Researcher: The target is a Mu-like prophage FluMu N-terminal domain-containing protein from Pseudomonas. Its site is an exposed strand edge, flanked by loops and a helix.

Target sequence: MAKPIKGDSAEQSAPPVVAQVKYRDTVYRTRTLILQGGRALPVKAFTVAVNQDDEQALAYLAAHPDLELIQE

Starting minibinder, 80 residues: GPNDSAREMRLVLRAFVISKRRVARVYGVNLNSPYVEVAGEYDSVTRILILRMKVGGRERYVAVFDLNTRLLTVRRLPPQ

Computed backbone of the complex, before any changes:
Amino acid sequence: MAKPIKGDSAEQSAPPVVAQVKYRDTVYRTRTLILQGGRALPVKAFTVAVNQDDEQALAYLAAHPDLELIQE
Amino acid sequence: GPNDSAREMRLVLRAFVISKRRVARVYGVNLNSPYVEVAGEYDSVTRILILRMKVGGRERYVAVFDLNTRLLTVRRLPPQ
């Protein structure tokens, strides 16, 4: 039985899931970080999460003095 | 609600652009330079937007935009 619809399509059941990288905000429980091009990253519950392939966001977060990488 | 949050973000991003341009005008910064980097942070509780501008890898300028009062201040940071 082929998978002609989005769910379980062509031999995969769902779109690929990109792993998240998380940083702890050591200062704010909640804020919005704004990157160079005006792109916003929400900090919620002292945490901001981005896709592991998001090079712009990862570079920004790694350089931010208030943020610490969360190793899980 | 969700409309309030989306409208607030539009105001914040507008304030980000205003602040960036004010810093550039006051201090003569070329925003098209590849050595200029700009970033912001917004606190929805205080409604304060902080914009930080690096030139050549060093933080040189800061702008503070208060969305409640609409007061915008800009300053040059001491050398690091």

How do they meet?

Modeller: All structures and outcomes here are model predictions, untested by experiment. The binder's first strand pairs with that edge: its Val38, Gly40 and Tyr42 make backbone hydrogen bonds to target Gln36, Ile34 and Thr32. Binder Ala39 rests on target Tyr60, and binder Glu41 forms a salt bridge with target Arg31. From the binder's first helix, Met9 covers target Thr32, while Leu13 and Phe16 cover target Ile34.

Researcher: What does the binder mutation p.Phe16Tyr do in that helix?

Modeller: It scores below the starting design and is dropped. The ring still lies against target Ile34, now also touching Gly38 and hydrogen bonding to the Leu35 backbone. These added contacts don't explain the decline.

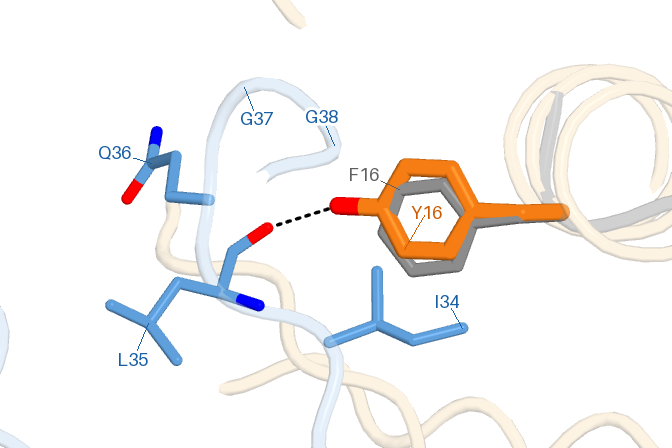
p.Phe16Tyr near target Ile34, Leu35 and Gly38, with the old side chain gray, the new one orange and target residues blue. Here and below, any dashes link polar atoms that lie close in one sampled model; the discussion ignores those that don't recur across predictions.

Researcher: And p.Glu41Trp, p.Asp43Ser and p.Ser44Asn, in the first strand and following loop?

Modeller: That variant is far less likely to bind, by the model, which cannot place it reliably. Binder Asp43 and Ser44 only graze the target, so losing the Glu41 salt bridge is a plausible cause, though no mutation is isolated.

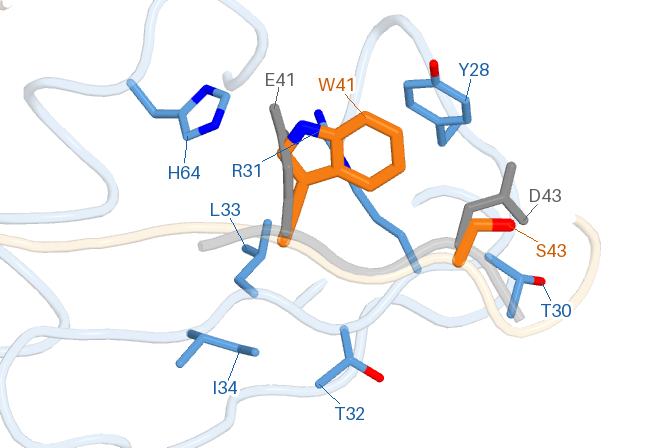
p.Glu41Trp and p.Asp43Ser near target Tyr28, Thr30, Arg31 and His64.

Researcher: What about p.Leu13Val in the helix, with p.Glu41Val and p.Tyr42Phe in the strand?

Modeller: Predicted affinity falls sharply, with no dependable binding arrangement. The mutations shorten a side chain covering target Ile34, remove the charge facing Arg31 and take the hydroxyl off the ring lying on Thr32. Any could contribute. The starting design stays.

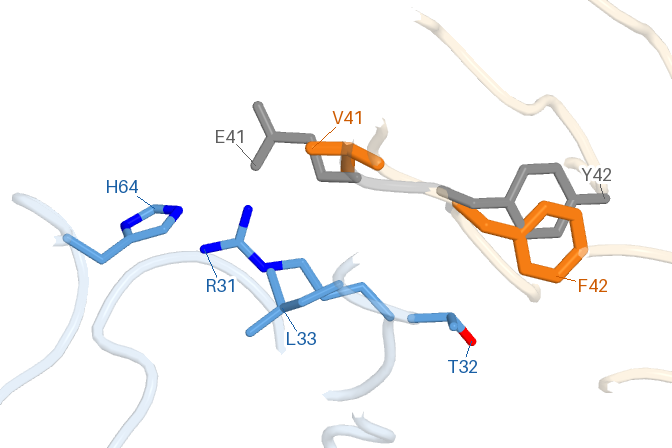
p.Glu41Val and p.Tyr42Phe beside target Arg31, Thr32 and His64.

Researcher: How does p.Ser44Pro fare in the loop?

Modeller: It is computed to be favorable and becomes the running best. Where serine only brushes target Thr30, proline's ring settles against it. Proline also restricts the backbone, which may steady the end of the pairing strand.

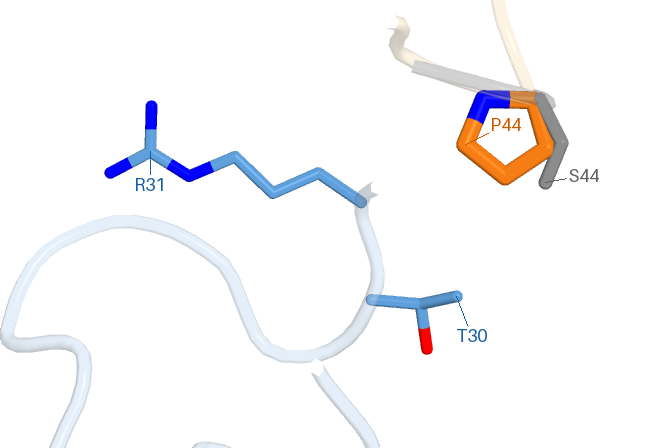
p.Ser44Pro beside target Thr30 and Arg31.

Researcher: And p.Ala39Thr, within that strand?

Modeller: Predicted affinity rises, and the mutation is carried forward. Threonine keeps alanine's contact with target Tyr60 and also reaches Leu35, although binder Phe16 loses a contact with target Gly38. A small branched side chain suits a strand and probably fills this space better.

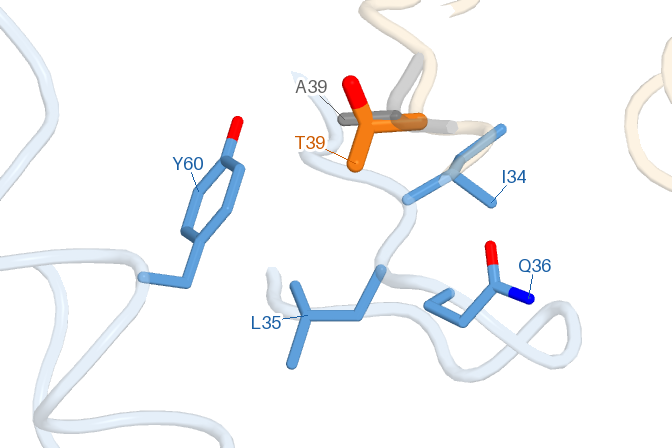
p.Ala39Thr near target Leu35 and Tyr60.

Researcher: What happens with p.Leu49Tyr, in the second strand?

Modeller: It scores far below the running best, and its placement is uncertain. Leucine only skims target Ile34, so the larger ring may crowd the interface or disturb the binder's own packing.

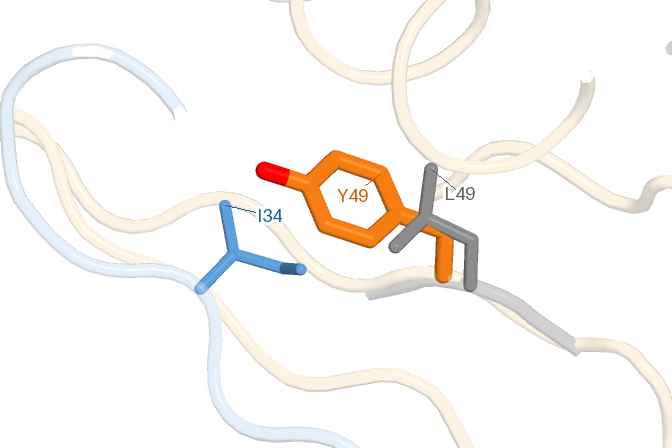
p.Leu49Tyr near target Ile34.

Researcher: Back in the first strand, what does p.Glu41Asp do?

Modeller: This variant is expected to be a weaker binder. In the running best, Glu41 both pairs with target Arg31 and hydrogen bonds to target His64. Aspartate keeps only the salt bridge, probably because it is one carbon shorter.

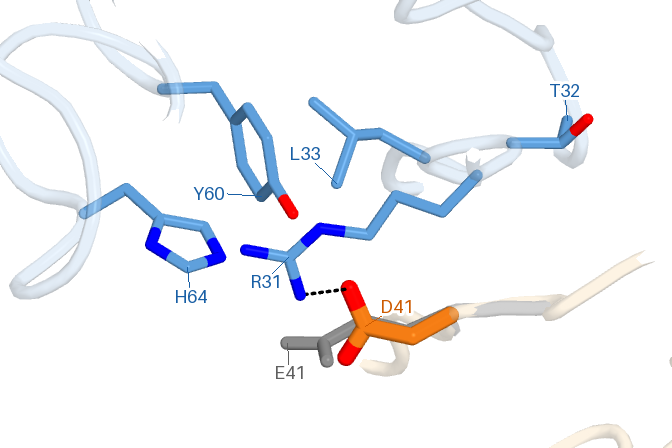
p.Glu41Asp near target Arg31 and His64.

Researcher: And p.Val36Arg, p.Thr39Phe and p.Glu41Tyr along the same strand?

Modeller: Together they are computed to be highly unfavorable, leaving no trustworthy pose. Binder Val36 hardly meets target Gln36, but the other mutations put bulky rings in place of the threonine against Leu35 and Tyr60 and the acid serving Arg31 and His64. Crowding and lost polar contacts could both matter.

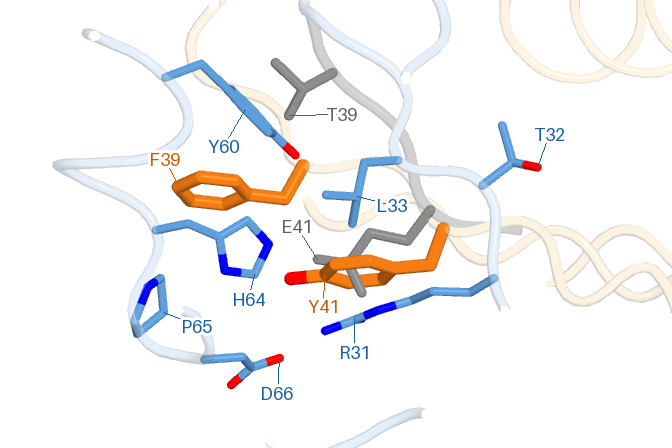
p.Glu41Tyr and p.Thr39Phe near target Arg31, Tyr60 and His64.

Researcher: What about p.Phe16Ile in the helix?

Modeller: Predicted affinity falls, so phenylalanine stays. Isoleucine still touches target Ile34, but binder Leu13 loses its contact there, and binder Glu41 loses its bond to target His64. The different shape may shift how the binder sits.

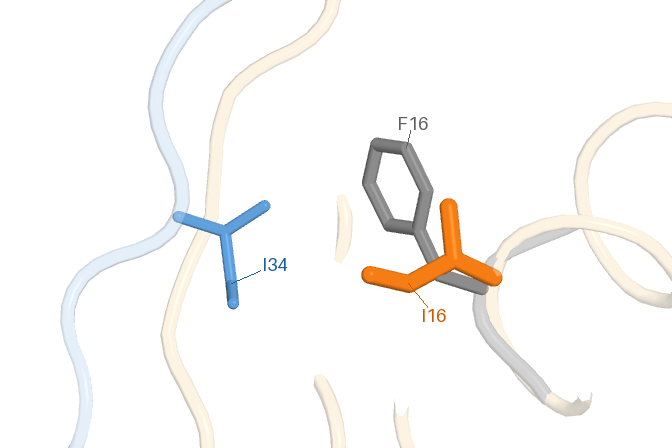
p.Phe16Ile beside target Ile34, with the old binder laid onto the new pose.

Researcher: And p.Asp43Glu, at the end of the first strand?

Modeller: It scores about level with the running best and isn't adopted. Either acid lies against target Tyr28. Packing of binder Leu13 on target Ile34 and of binder Tyr42 on target Thr32 disappears, without an evident net cost.

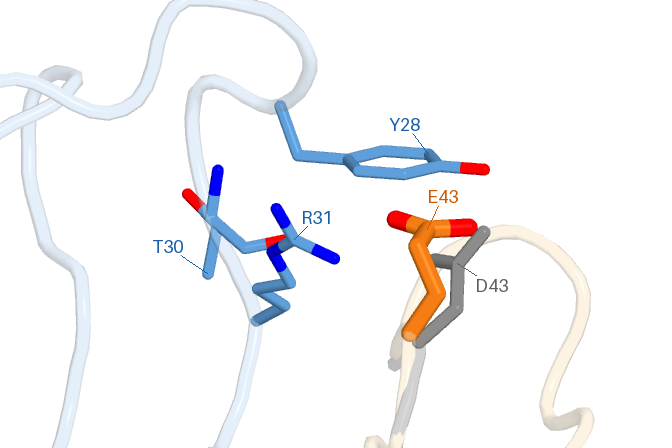
p.Asp43Glu near target Tyr28 and Thr30.

Researcher: What does p.Gly40Phe do, midway along that strand?

Modeller: By the model, the variant is much less likely to bind, and it has no reliable pose. Glycine's backbone hydrogen bonds to that of target Ile34. A large side chain here probably obstructs the close approach that pairing needs.

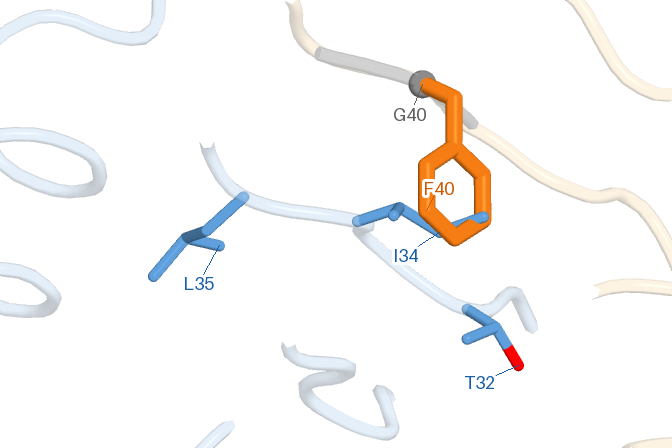
p.Gly40Phe near target Thr32, Ile34 and Leu35, with the variant laid onto the earlier pose.

Researcher: How about p.Leu13Gly in the helix, with p.Glu37Arg and p.Gly40Leu in the strand?

Modeller: This scores far below the running best, again without a convincing placement. Bulk at position 40 fits the same explanation. However, the variant also removes a leucine covering target Ile34, puts flexible glycine in a helix and reverses a charge beside target Gln36, so the cause is unresolved.

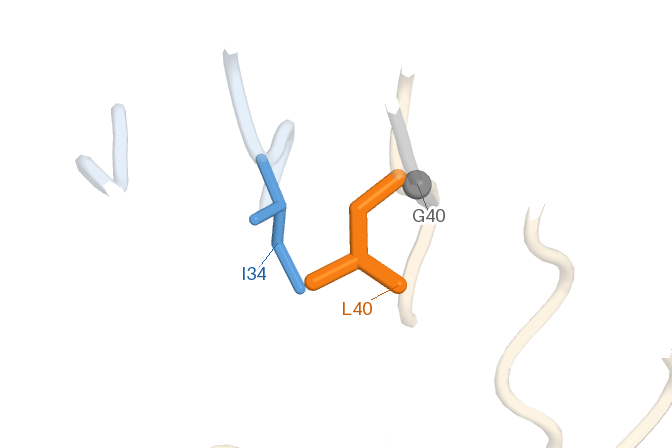
p.Gly40Leu beside target Ile34, with the variant laid onto the earlier pose.

Researcher: And p.Leu11Lys and p.Phe16Leu in the helix, with p.Val38Thr in the strand?

Modeller: The variant is expected to be a stronger binder, and all three mutations enter the running best. Position 11 has no persistent target contact either way, and Thr38 retains valine's backbone hydrogen bonds with target Gln36. Around target Ile34, the binder's packing shifts: Leu16 only grazes it, Leu13 loses contact and Met9 gains it. No single mutation can take the credit.

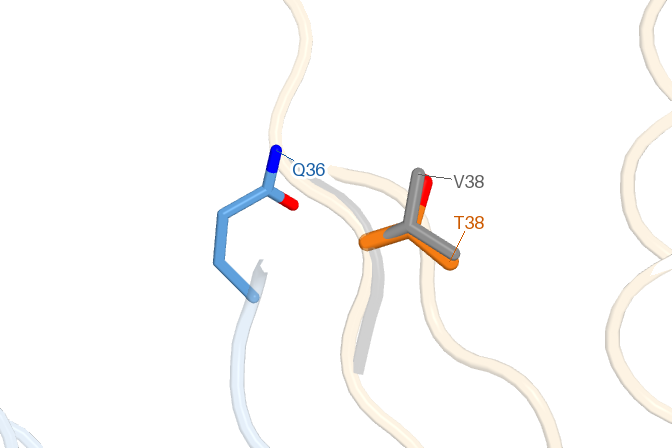
p.Val38Thr beside target Gln36.

Researcher: What does p.Val12Glu do in the helix?

Modeller: Predicted affinity falls steeply. Valine lightly touches target Ile34, whereas glutamate brushes Thr32, and binder Met9 loses its packing against both. A charge may be poorly tolerated in this largely nonpolar patch, displacing the helix.

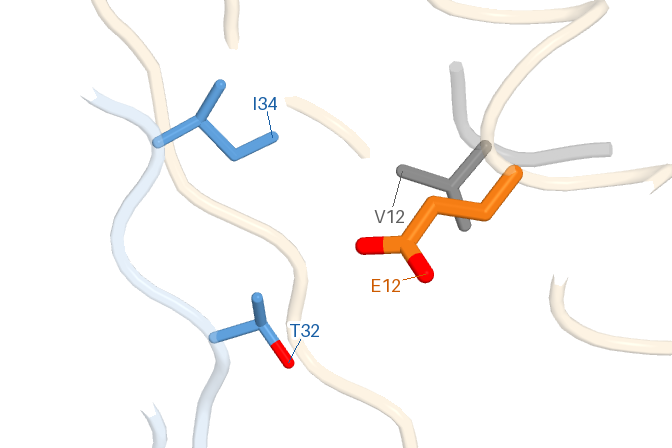
p.Val12Glu near target Thr32 and Ile34.

Researcher: And p.Asp43Ile in the strand?

Modeller: It is computed to be roughly neutral, so aspartate stays. Isoleucine rests on target Tyr28 as aspartate does, suggesting that this contact doesn't need a charge.

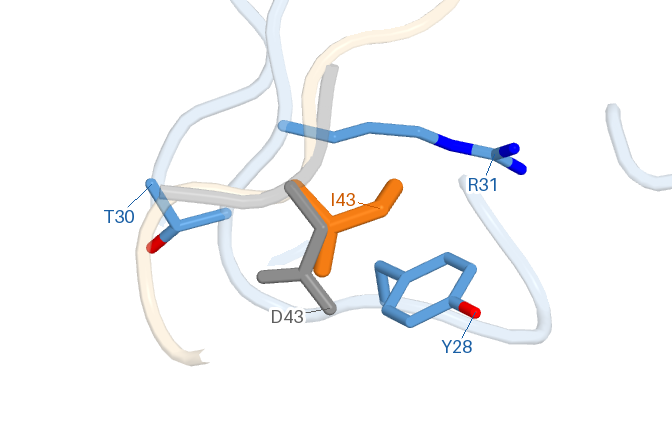
p.Asp43Ile near target Tyr28 and Thr30.

Researcher: How does p.Glu41Asp fare on the present running best?

Modeller: It is expected to be a much weaker binder. Again the salt bridge to target Arg31 survives and the hydrogen bond to His64 goes. That supports a need for glutamate's reach, though the contacts don't explain why the penalty is larger here.

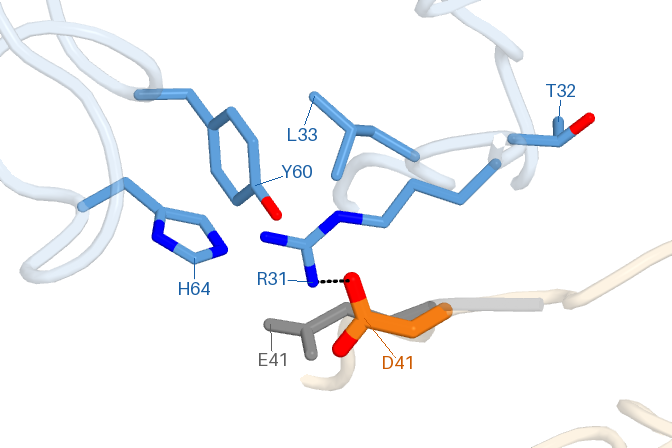
p.Glu41Asp beside target Arg31, Tyr60 and His64.

Researcher: What about its neighbor, with p.Tyr42Ala?

Modeller: That is computed to be strongly unfavorable. The backbone bond to target Thr32 persists, but binder Met9 loses target Ile34 and binder Glu41 loses target His64. The ring may brace the surrounding interface in a way a methyl group cannot.

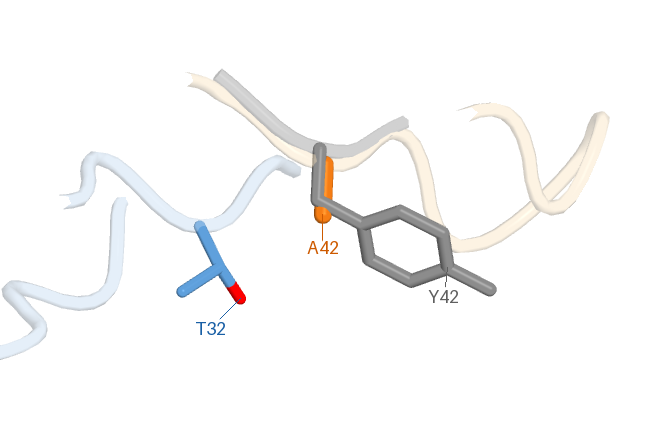
p.Tyr42Ala beside target Thr32.

Researcher: And p.Thr39Ala and p.Asp43Gln in the first strand, with p.Arg70Lys in the fourth?

Modeller: The combination scores far below the running best. Alanine gives up threonine's packing on target Leu35 and Tyr60, only skimming Ile34 and Tyr60. Binder Gln43 stays on target Tyr28 and adds a hydrogen bond to the Thr30 backbone, while binder Thr38 gains one to target Gln36. Position 70 makes no lasting contact. Given the earlier gain from threonine alone, its removal is the likeliest cause, though it isn't isolated here.

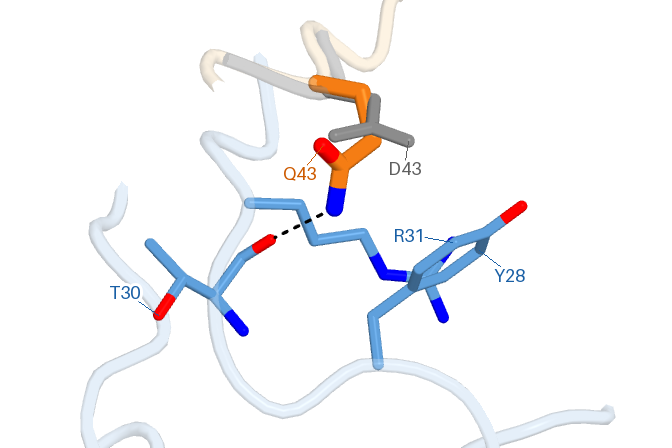
p.Asp43Gln near target Tyr28 and Thr30.

Researcher: Which design is best overall?

Modeller: The one carrying p.Leu11Lys, p.Phe16Leu, p.Val38Thr, p.Ala39Thr and p.Ser44Pro. It scores far above the start, and its interface is predicted with confidence.

Final sequence: GPNDSAREMRKVLRALVISKRRVARVYGVNLNSPYVETTGEYDPVTRILILRMKVGGRERYVAVFDLNTRLLTVRRLPPQ

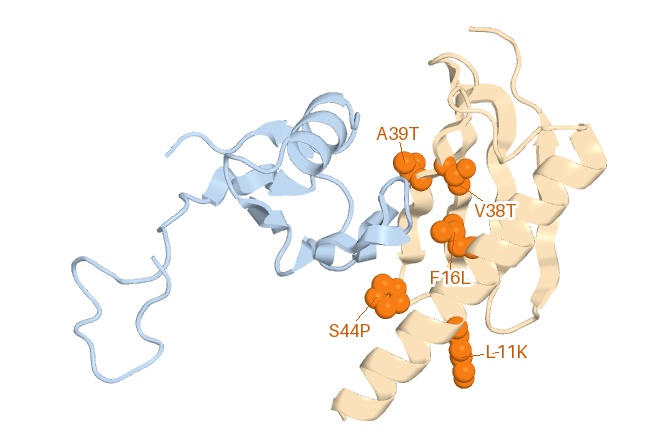
The final complex, with the target pale blue, the binder pale orange and side chains that differ from the start as orange spheres.

Researcher: What does this target want from a binder?

Modeller: The predictions favor a strand whose positions 38, 40 and 42 pair with the backbone of target Gln36, Ile34 and Thr32. Along it, they favor threonine at 39 against target Leu35 and Tyr60, glycine at 40, glutamate at 41 to reach both Arg31 and His64, and tyrosine's bulk at 42. Proline follows at 44, against target Thr30. Position 43, on target Tyr28, accepts acidic or nonpolar side chains.

They also favor nonpolar helix residues over target Thr32 and Ile34, with binder Met9 touching both. At 16, phenylalanine scores above tyrosine and isoleucine, while leucine is supported only in combination. They argue against bulk at 40, tyrosine at 49, an acid at 12 and shortening 41 or 42. Extra hydrogen bonds alone don't guarantee higher predicted affinity.